# Editing a nanobody against a Mycoplasma thioredoxin family protein

The target is a thioredoxin family protein from Mycoplasma: MLKVVKKDDKLDLSGPKNMVLFTATWCGMCSMFKPVVEEFVSKHDEVVVYSVDVDENRELAREYGVTSIPSYYIIENDKMVDSKVGFIPLPQLEKLVLG

The starting nanobody, numbered sequentially along its chain, is: EVQLVESGGGVVQPGGSLRLSCAASGFTFSRSNMYWYRQAAGIERELIASILFTGVTSYVDSVKGRFTISRDNSENTMYLQMNSLRAEDTGLYYCTALEIIDGPLGVRFDDYWGQGTLVTVSS

Folding the sequences together gives this model.
């Protein structure tokens, strides 16, 4: 499931498999990664992906210490277990999140 | 040295207008997204307007139609024209920036904040 985070949304990261993705509309690498993430969520409906636009969510990006995009954080049961910056293809994203 | 210096704040009656300025130095202004935040007493800072390096603007609903953000890259200055001011617009107004730096793994950015300029709307 892909959720677009709006201002003042509270993220529910208590589930077993979550990814927080930081992105921007002007970021070319983010545009290239978007179809990979969309295919990923279509295949793995047990994973919740939160899409966070850094221009609209500056404070959340700062809270995570984000200084580069695209960046994504893997969170399981409210605990960060991994993170990555930049584009990866679908098999690598599947390995990062699932395994 | 990075500097963001806000000016143009003051006391104004309801329905009045103010124009805020933010003079920037020490970074590449033309490659930076610029933002106005405000903070009323006892409340968290609120993003109210943005102008991206692409020229795209955005506003929170409470100021849309009353406030206009703009920038002049030749003067390294961002503006906020505030019209039809209301008591709830009272607060400390911050100029902020994200400087956009292209990198091999994506886009990196540096985050800068000014000191703020006070706007008081009272009769």
């Amino acid at each position: 499931m892909l959720k677009v985070v709006k201002k003042d949304d509270k993220l529910d990261l208590s589930g077993p498999k979550n990814m927080v993705l930081f992105t921007a509309t002007w970021c070319g690498m983010c545009s290239m990664f978007k179809p990979v993430v969309e295919e990923f969520v279509s295949k793995h409906d047990e994973v919740v992906v939160y899409s966070v636009d850094v221009d609209e969510n500056r404070e959340l990006a700062r809270e995570y210490g984000v200084t580069s995009i695209p960046s994504y954080y893997i969170i399981e049961n409210d605990k960060m277990v991994d993170s990555k910056v930049g584009f990866i293809p679908l098999p690598q994203l599947e390995k990062l999140v699932l395994g | 040295e990075v500097q963001l210096v806000e000016s143009g704040g003051g006391v104004v009656q309801p329905g009045g207008s103010l124009r805020l300025s933010c003079a920037a130095s020490g970074f590449t202004f033309s490659r930076s997204n610029m933002y106005w935040y405000r903070q009323a007493a006892g409340i968290e800072r609120e993003l109210i307007a943005s102008i991206l390096f692409t020229g795209v603007t955005s506003y929170v609903d409470s100021v849309k139609g009353r406030f206009t953000i703009s920038r002049d890259n030749s003067e390294n200055t961002m503006y906020l024209q505030m019209n039809s001011l209301r008591a709830e617009d009272t607060g400390l107004y911050y100029c902020t920036a994200l400087e956009i730096i292209d990198g091999p793994l994506g886009v990196r950015f540096d985050d800068y904040w000014g000191q703020g300029t006070l706007v008081t709307v009272s009769s």

All structures and binding effects here are a computer model's predictions, not measurements.

## 1. What does F109->L do in CDR3?

With F109->L, the nanobody is predicted to bind better, and this variant becomes the parent sequence. The phenylalanine rests against the target's V54, V66, T67 and I69. Leucine keeps V54 and I69, gives up the packing against V66 and T67, and picks up the target's W26, while the backbone hydrogen bond with T67 survives. A branched aliphatic side chain may fit this hydrophobic patch more comfortably than a flat ring.

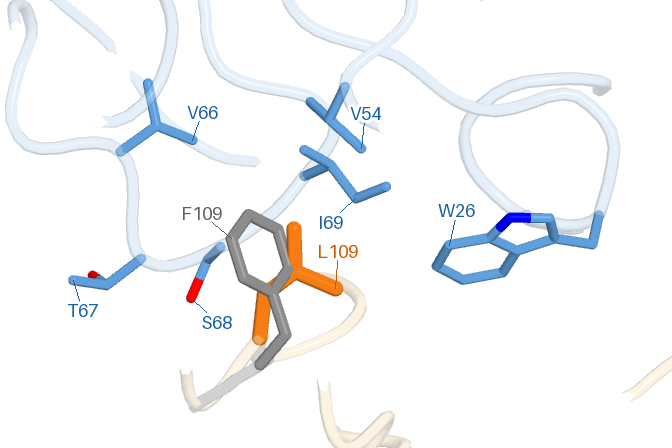
F109->L near the target's W26, V54, V66, T67 and I69, with the old side chain in gray, the new one in orange and target residues in blue. Each close-up shows one of several predicted models, with close polar atoms joined by dashes; the description keeps to bonds found in a majority of the models.

## 2. How does N33->R fare in CDR1?

The N33->R variant is predicted to bind far worse, so the parent sequence stays. Asparagine forms a hydrogen bond with the target's D55, whereas with arginine the nanobody cannot be placed reliably on the target. A positive charge beside an aspartate looks attractive, but this much longer side chain may not have room.

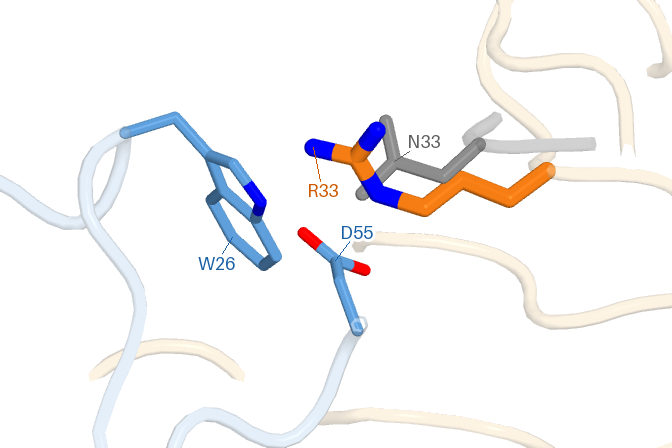
N33->R with the target's W26 and D55.

## 3. What happens with L109->V?

L109->V is predicted to bind far worse and is set aside. Valine retains the backbone bond with the target's T67 and still meets W26 and I69, trading contact with V54 for T67. The backbone of the binder's A97 also gains a hydrogen bond to the target's R58. These shifts hardly explain so large a drop, though the shorter valine, which branches right next to the backbone, may fill the patch poorly.

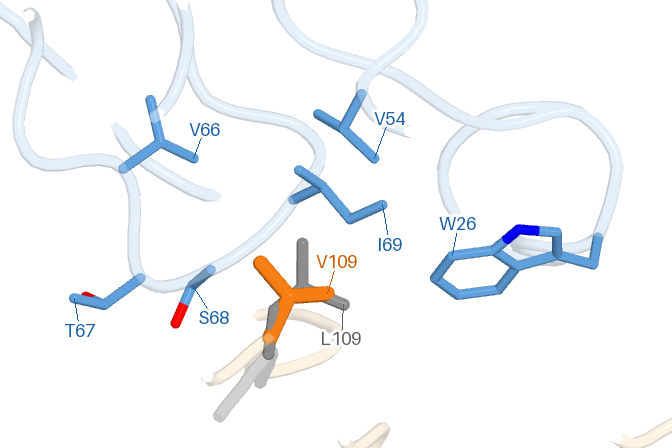
L109->V among the target's W26, V54, T67 and I69.

## 4. Does D111->E make a difference?

It does: the design with D111->E is predicted to bind better, and the edit is carried forward. This CDR3 aspartate forms salt bridges with R58 and R62 on a target helix. Glutamate preserves them and also lies against R62, which suggests that its extra methylene group delivers the same charge with a more suitable reach.

The surroundings shift too. The binder's Y37 gains a hydrogen bond to R62 and stops resting on R58, its T96 loses a hydrogen bond to R58, and its Y35 no longer packs against the target's D55.

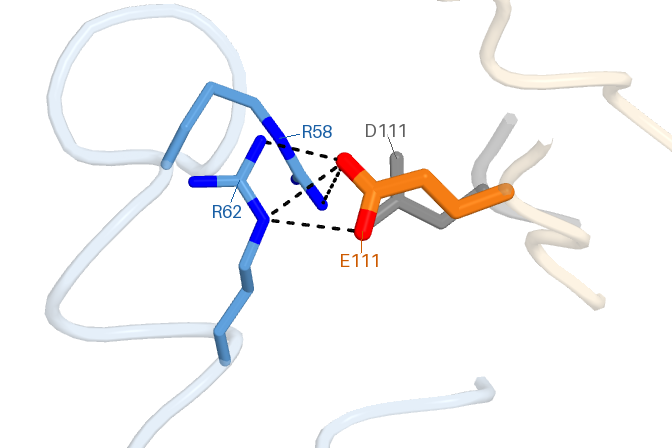
D111->E with the target's R58 and R62.

## 5. What does T54->N change in CDR2?

T54->N is predicted to bind about as well as the parent sequence, which is retained. The binder's threonine only grazes the target's W26, and asparagine makes no lasting contact with the target. There seems to be little at stake in swapping these small polar residues at the edge of the interface.

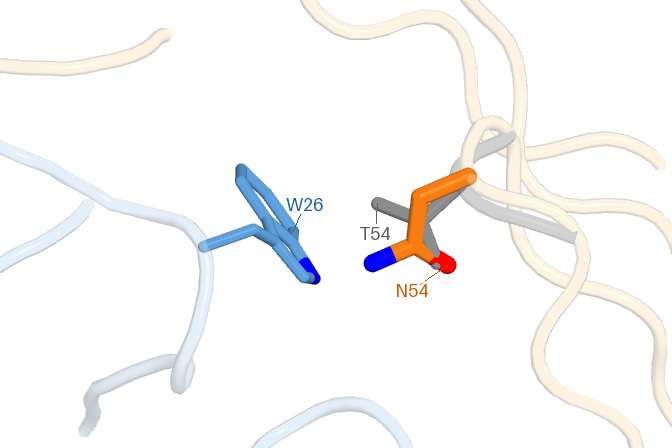
T54->N and the target's W26.

## 6. How does F53->M compare?

After F53->M, the nanobody is predicted to bind far worse, and the edit is dropped. Both side chains at this CDR2 position lie against the target's W26, so the contact alone does not explain the difference. A rigid aromatic ring plausibly makes a better partner for tryptophan than a thin, flexible methionine does.

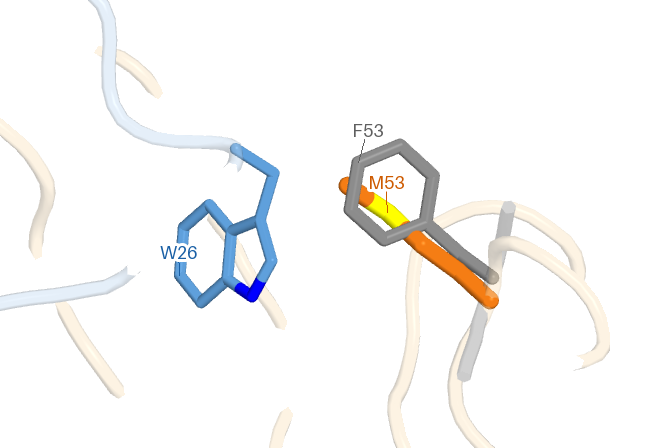
F53->M beside the target's W26.

## 7. What comes of L109->Y?

The L109->Y design is predicted to bind worse, so leucine stays. In the current parent sequence, leucine contacts the target's W26 and I69. Tyrosine leaves those for V66 and T67, adding a hydrogen bond to the backbone of V66 and keeping the backbone bond with T67. The new polar contact apparently does not repay the lost hydrophobic ones.

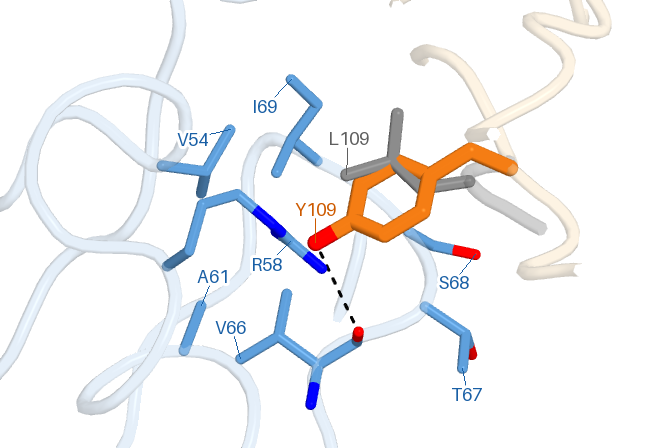
L109->Y with the target's V54, R58, V66, T67 and I69.

## 8. What is the effect of V107->L?

V107->L is predicted to bind worse and is not kept. This CDR3 valine sits against the target's W26 while its backbone hydrogen-bonds to that of I69. Leucine does the same and also reaches the target's C27. The contacts give no clear reason for the decline, but they show that touching more of the target need not improve a prediction.

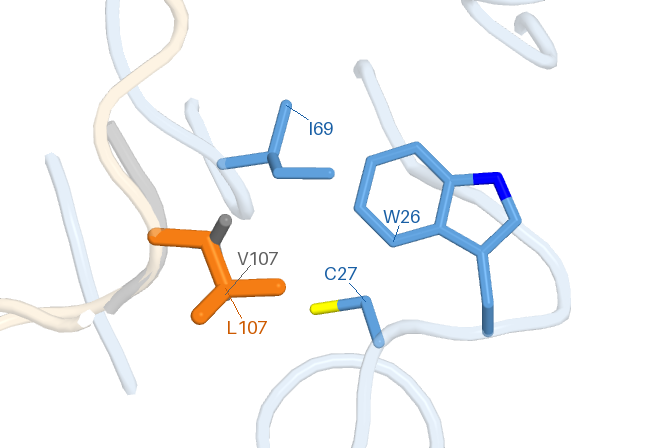
V107->L near the target's W26, C27 and I69.

## 9. Does L52->V matter in CDR2?

Yes, with L52->V the design is predicted to bind worse, and the parent sequence stands. Leucine and valine both lean on the target's D55, so no partner is lost. Perhaps valine, being a carbon shorter, makes that contact less snugly.

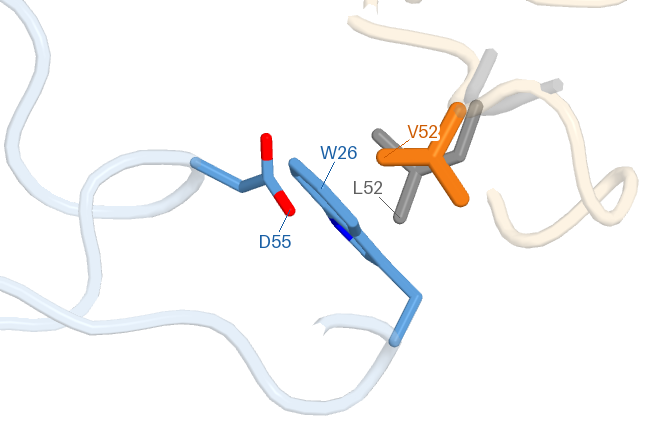
L52->V with the target's W26 and D55.

## 10. How does L109->Q play out?

A nanobody carrying L109->Q is predicted to bind worse, so the edit is left behind. Glutamine holds on to the target's W26 and the backbone bond with T67, but loses I69. Elsewhere, the binder's L47 meets the target's R58, while its Y35 loses the hydrogen bond to D55 and its E111 loses the salt bridge to R58. A polar amide probably suits the hydrophobic patch less well, and may unsettle the neighboring contacts too.

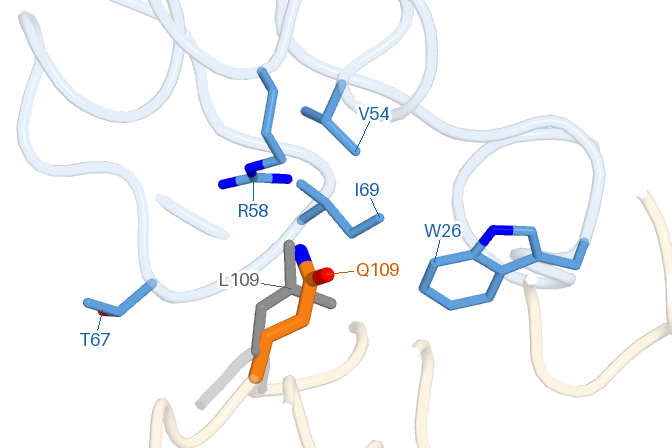
L109->Q among the target's W26, V54, R58, T67 and I69.

## 11. What does P104->F do in CDR3?

Predicted binding is essentially unchanged by P104->F, and proline remains. It only brushes the target's M29, and phenylalanine finds no consistent partner, although the binder's W113 gains contact with the target's R62. A large hydrophobic group seems to offer little when it has no surface to settle against.

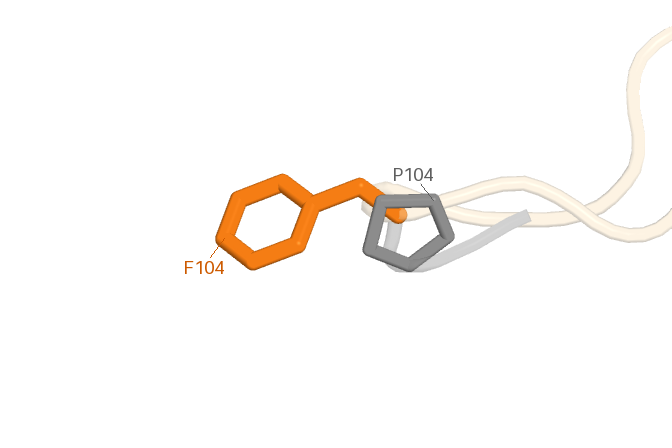
P104->F, with no target residue close enough to be drawn.

## 12. What follows from L109->D?

L109->D is predicted to bind far worse and is discarded. Leucine's contacts with the target's W26 and I69, and its backbone bond with T67, give way to a complex too uncertain to interpret. The likely difficulty is that burying a charge in a hydrophobic patch strips away its water and offers little in return.

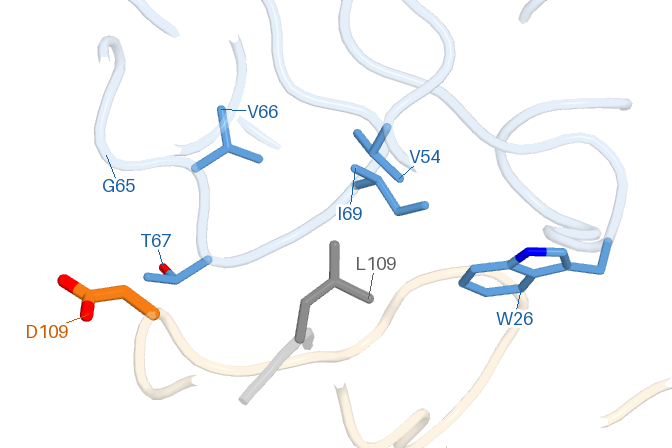
L109->D laid onto the parent sequence's pose, near the target's W26, V54, V66, T67 and I69.

## 13. How does V107->Y fare?

The V107->Y variant is predicted to bind about the same, so valine is retained. Tyrosine keeps the contact with the target's W26 and the backbone bond with I69, and adds C27. Leucine has those same partners in step 8 yet fares worse, so neither the contacts nor size alone accounts for this position's preferences.

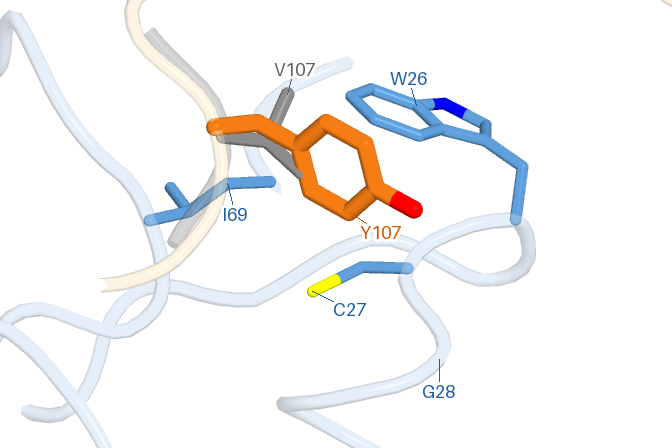
V107->Y with the target's W26, C27, G28 and I69.

## 14. What does N33->R do in the current parent sequence?

Once again, N33->R is predicted to bind far worse and is not adopted. As in step 2, replacing the asparagine that bonds to the target's D55 leaves no dependable model of the complex. Having glutamate at the binder's position 111 does not rescue the edit.

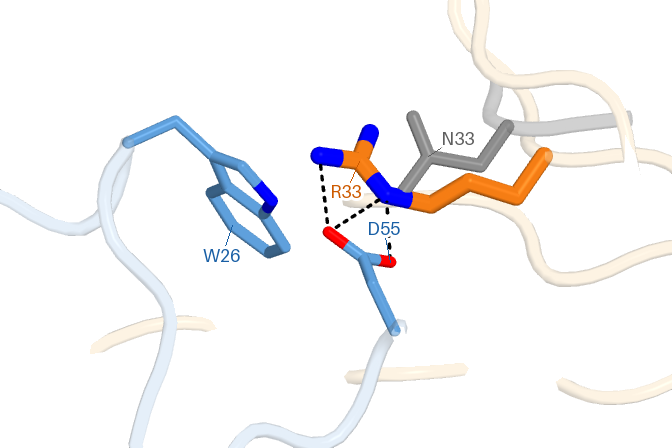
N33->R near the target's W26 and D55.

## 15. What happens with R108->P?

R108->P leaves predicted binding roughly level, and the parent sequence is unchanged. Either residue at this CDR3 position only skims the target's T67 and S68. Elsewhere, the binder's Y35 and Y37 gain hydrogen bonds to the target's R58, and its L47 comes to rest on that arginine. Meanwhile, the binder's N33 and L52 lose their hydrogen bond and packing, respectively, with D55, and Y37 loses its bond to R62. These gains and losses may cancel.

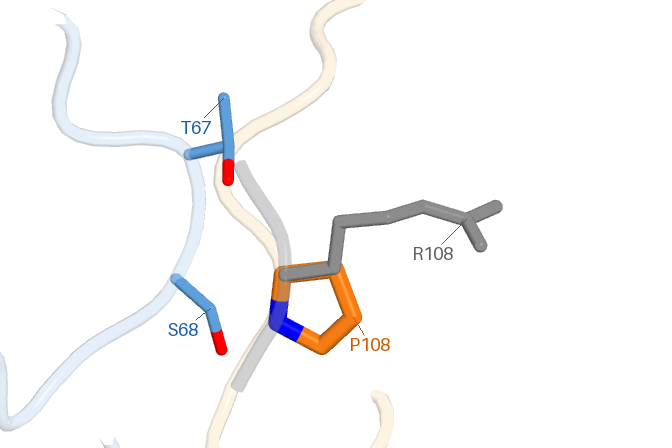
R108->P beside the target's T67 and S68.

## 16. How does N33->Y compare?

With N33->Y, the nanobody is predicted to bind far worse, so asparagine stays. The parent sequence has a hydrogen bond from here to the target's D55, while the variant has no trustworthy docked arrangement. Since neutral tyrosine fares as poorly as charged arginine, bulk is a plausible shared cause.

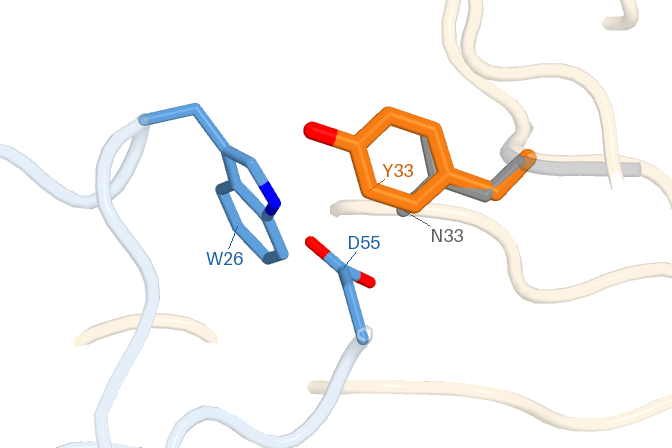
N33->Y with the target's W26 and D55.

## 17. What does the pair Y35->W/L105->G do?

Y35->W/L105->G is predicted to bind far better, and both edits enter the parent sequence. In CDR1, tyrosine hydrogen-bonds to the target's D55 and rests against R58. Tryptophan gives up that bond but lies against both residues. In CDR3, position 105 makes only glancing contact with the target's M29, V85 and G86, whether it is leucine or glycine. The binder's W113 also gains contact with the target's R62.

The broader ring may cover the surface better, and glycine may let the loop relax. Neither edit is tested alone, so the credit cannot be assigned.

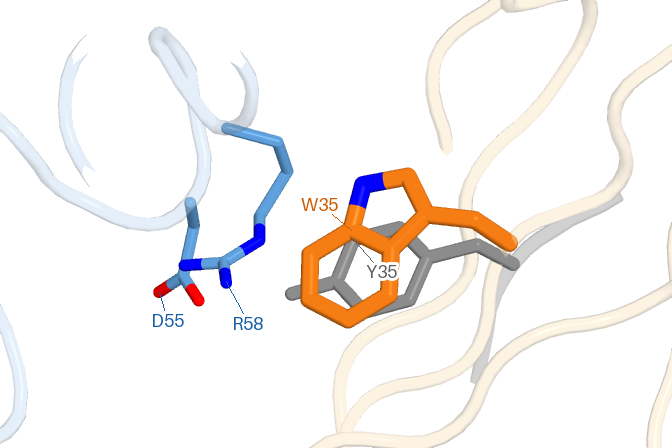
Y35->W with the target's D55 and R58.

## What does this target want from a binder?

The best design of the series carries Y35->W/L105->G/F109->L/D111->E and is predicted to bind far better than the start, with a confidently modelled interface.

Its sequence is: EVQLVESGGGVVQPGGSLRLSCAASGFTFSRSNMWWYRQAAGIERELIASILFTGVTSYVDSVKGRFTISRDNSENTMYLQMNSLRAEDTGLYYCTALEIIDGPGGVRLDEYWGQGTLVTVSS

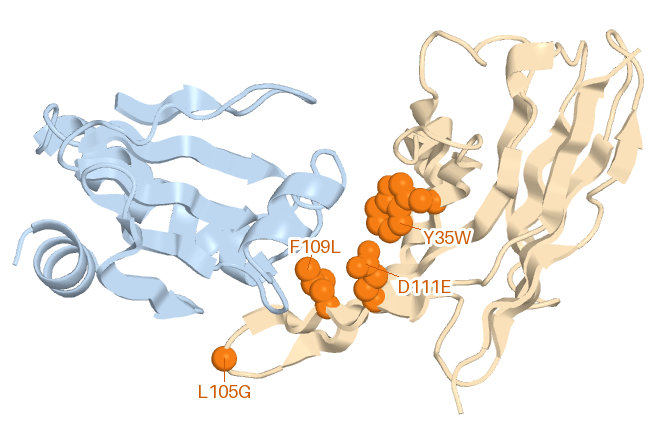
The whole final complex, with the target in pale blue, the binder in pale orange and the side chains that differ from the start as orange spheres.

The predictions favor well-fitted hydrophobic side chains around the target's W26, supplied by the binder's F53, I100, V107 and L109. Position 53 prefers phenylalanine's ring to methionine. Position 109 does best with leucine, which also reaches the target's I69 and outranks the shorter, aromatic, polar and charged alternatives tried. At 107, valine and tyrosine do about equally well. The backbones of 107 and 109 pair with the target's I69 and T67, holding CDR3 along that loop.

Around the target's D55, the favored arrangement is a compact hydrogen-bonding asparagine at binder position 33 and a leucine at 52. The best design adds tryptophan at 35, spanning the target's D55 and R58, in combination with glycine at 105. On the target helix, R58 and R62 are met by an acidic residue at binder position 111, preferably glutamate. The binder's Y37, L98 and W113 also contact these arginines, and its R45 forms a salt bridge with the target's E59 despite lying near the like charge of R62, though none of those binder positions is varied.

The predictions argue against bulky residues at 33, a polar or acidic side chain at 109, shortening leucine to valine at 52 or 109, and leucine at 107. The edits tried at the binder's peripheral positions 54, 104 and 108 make little predicted difference.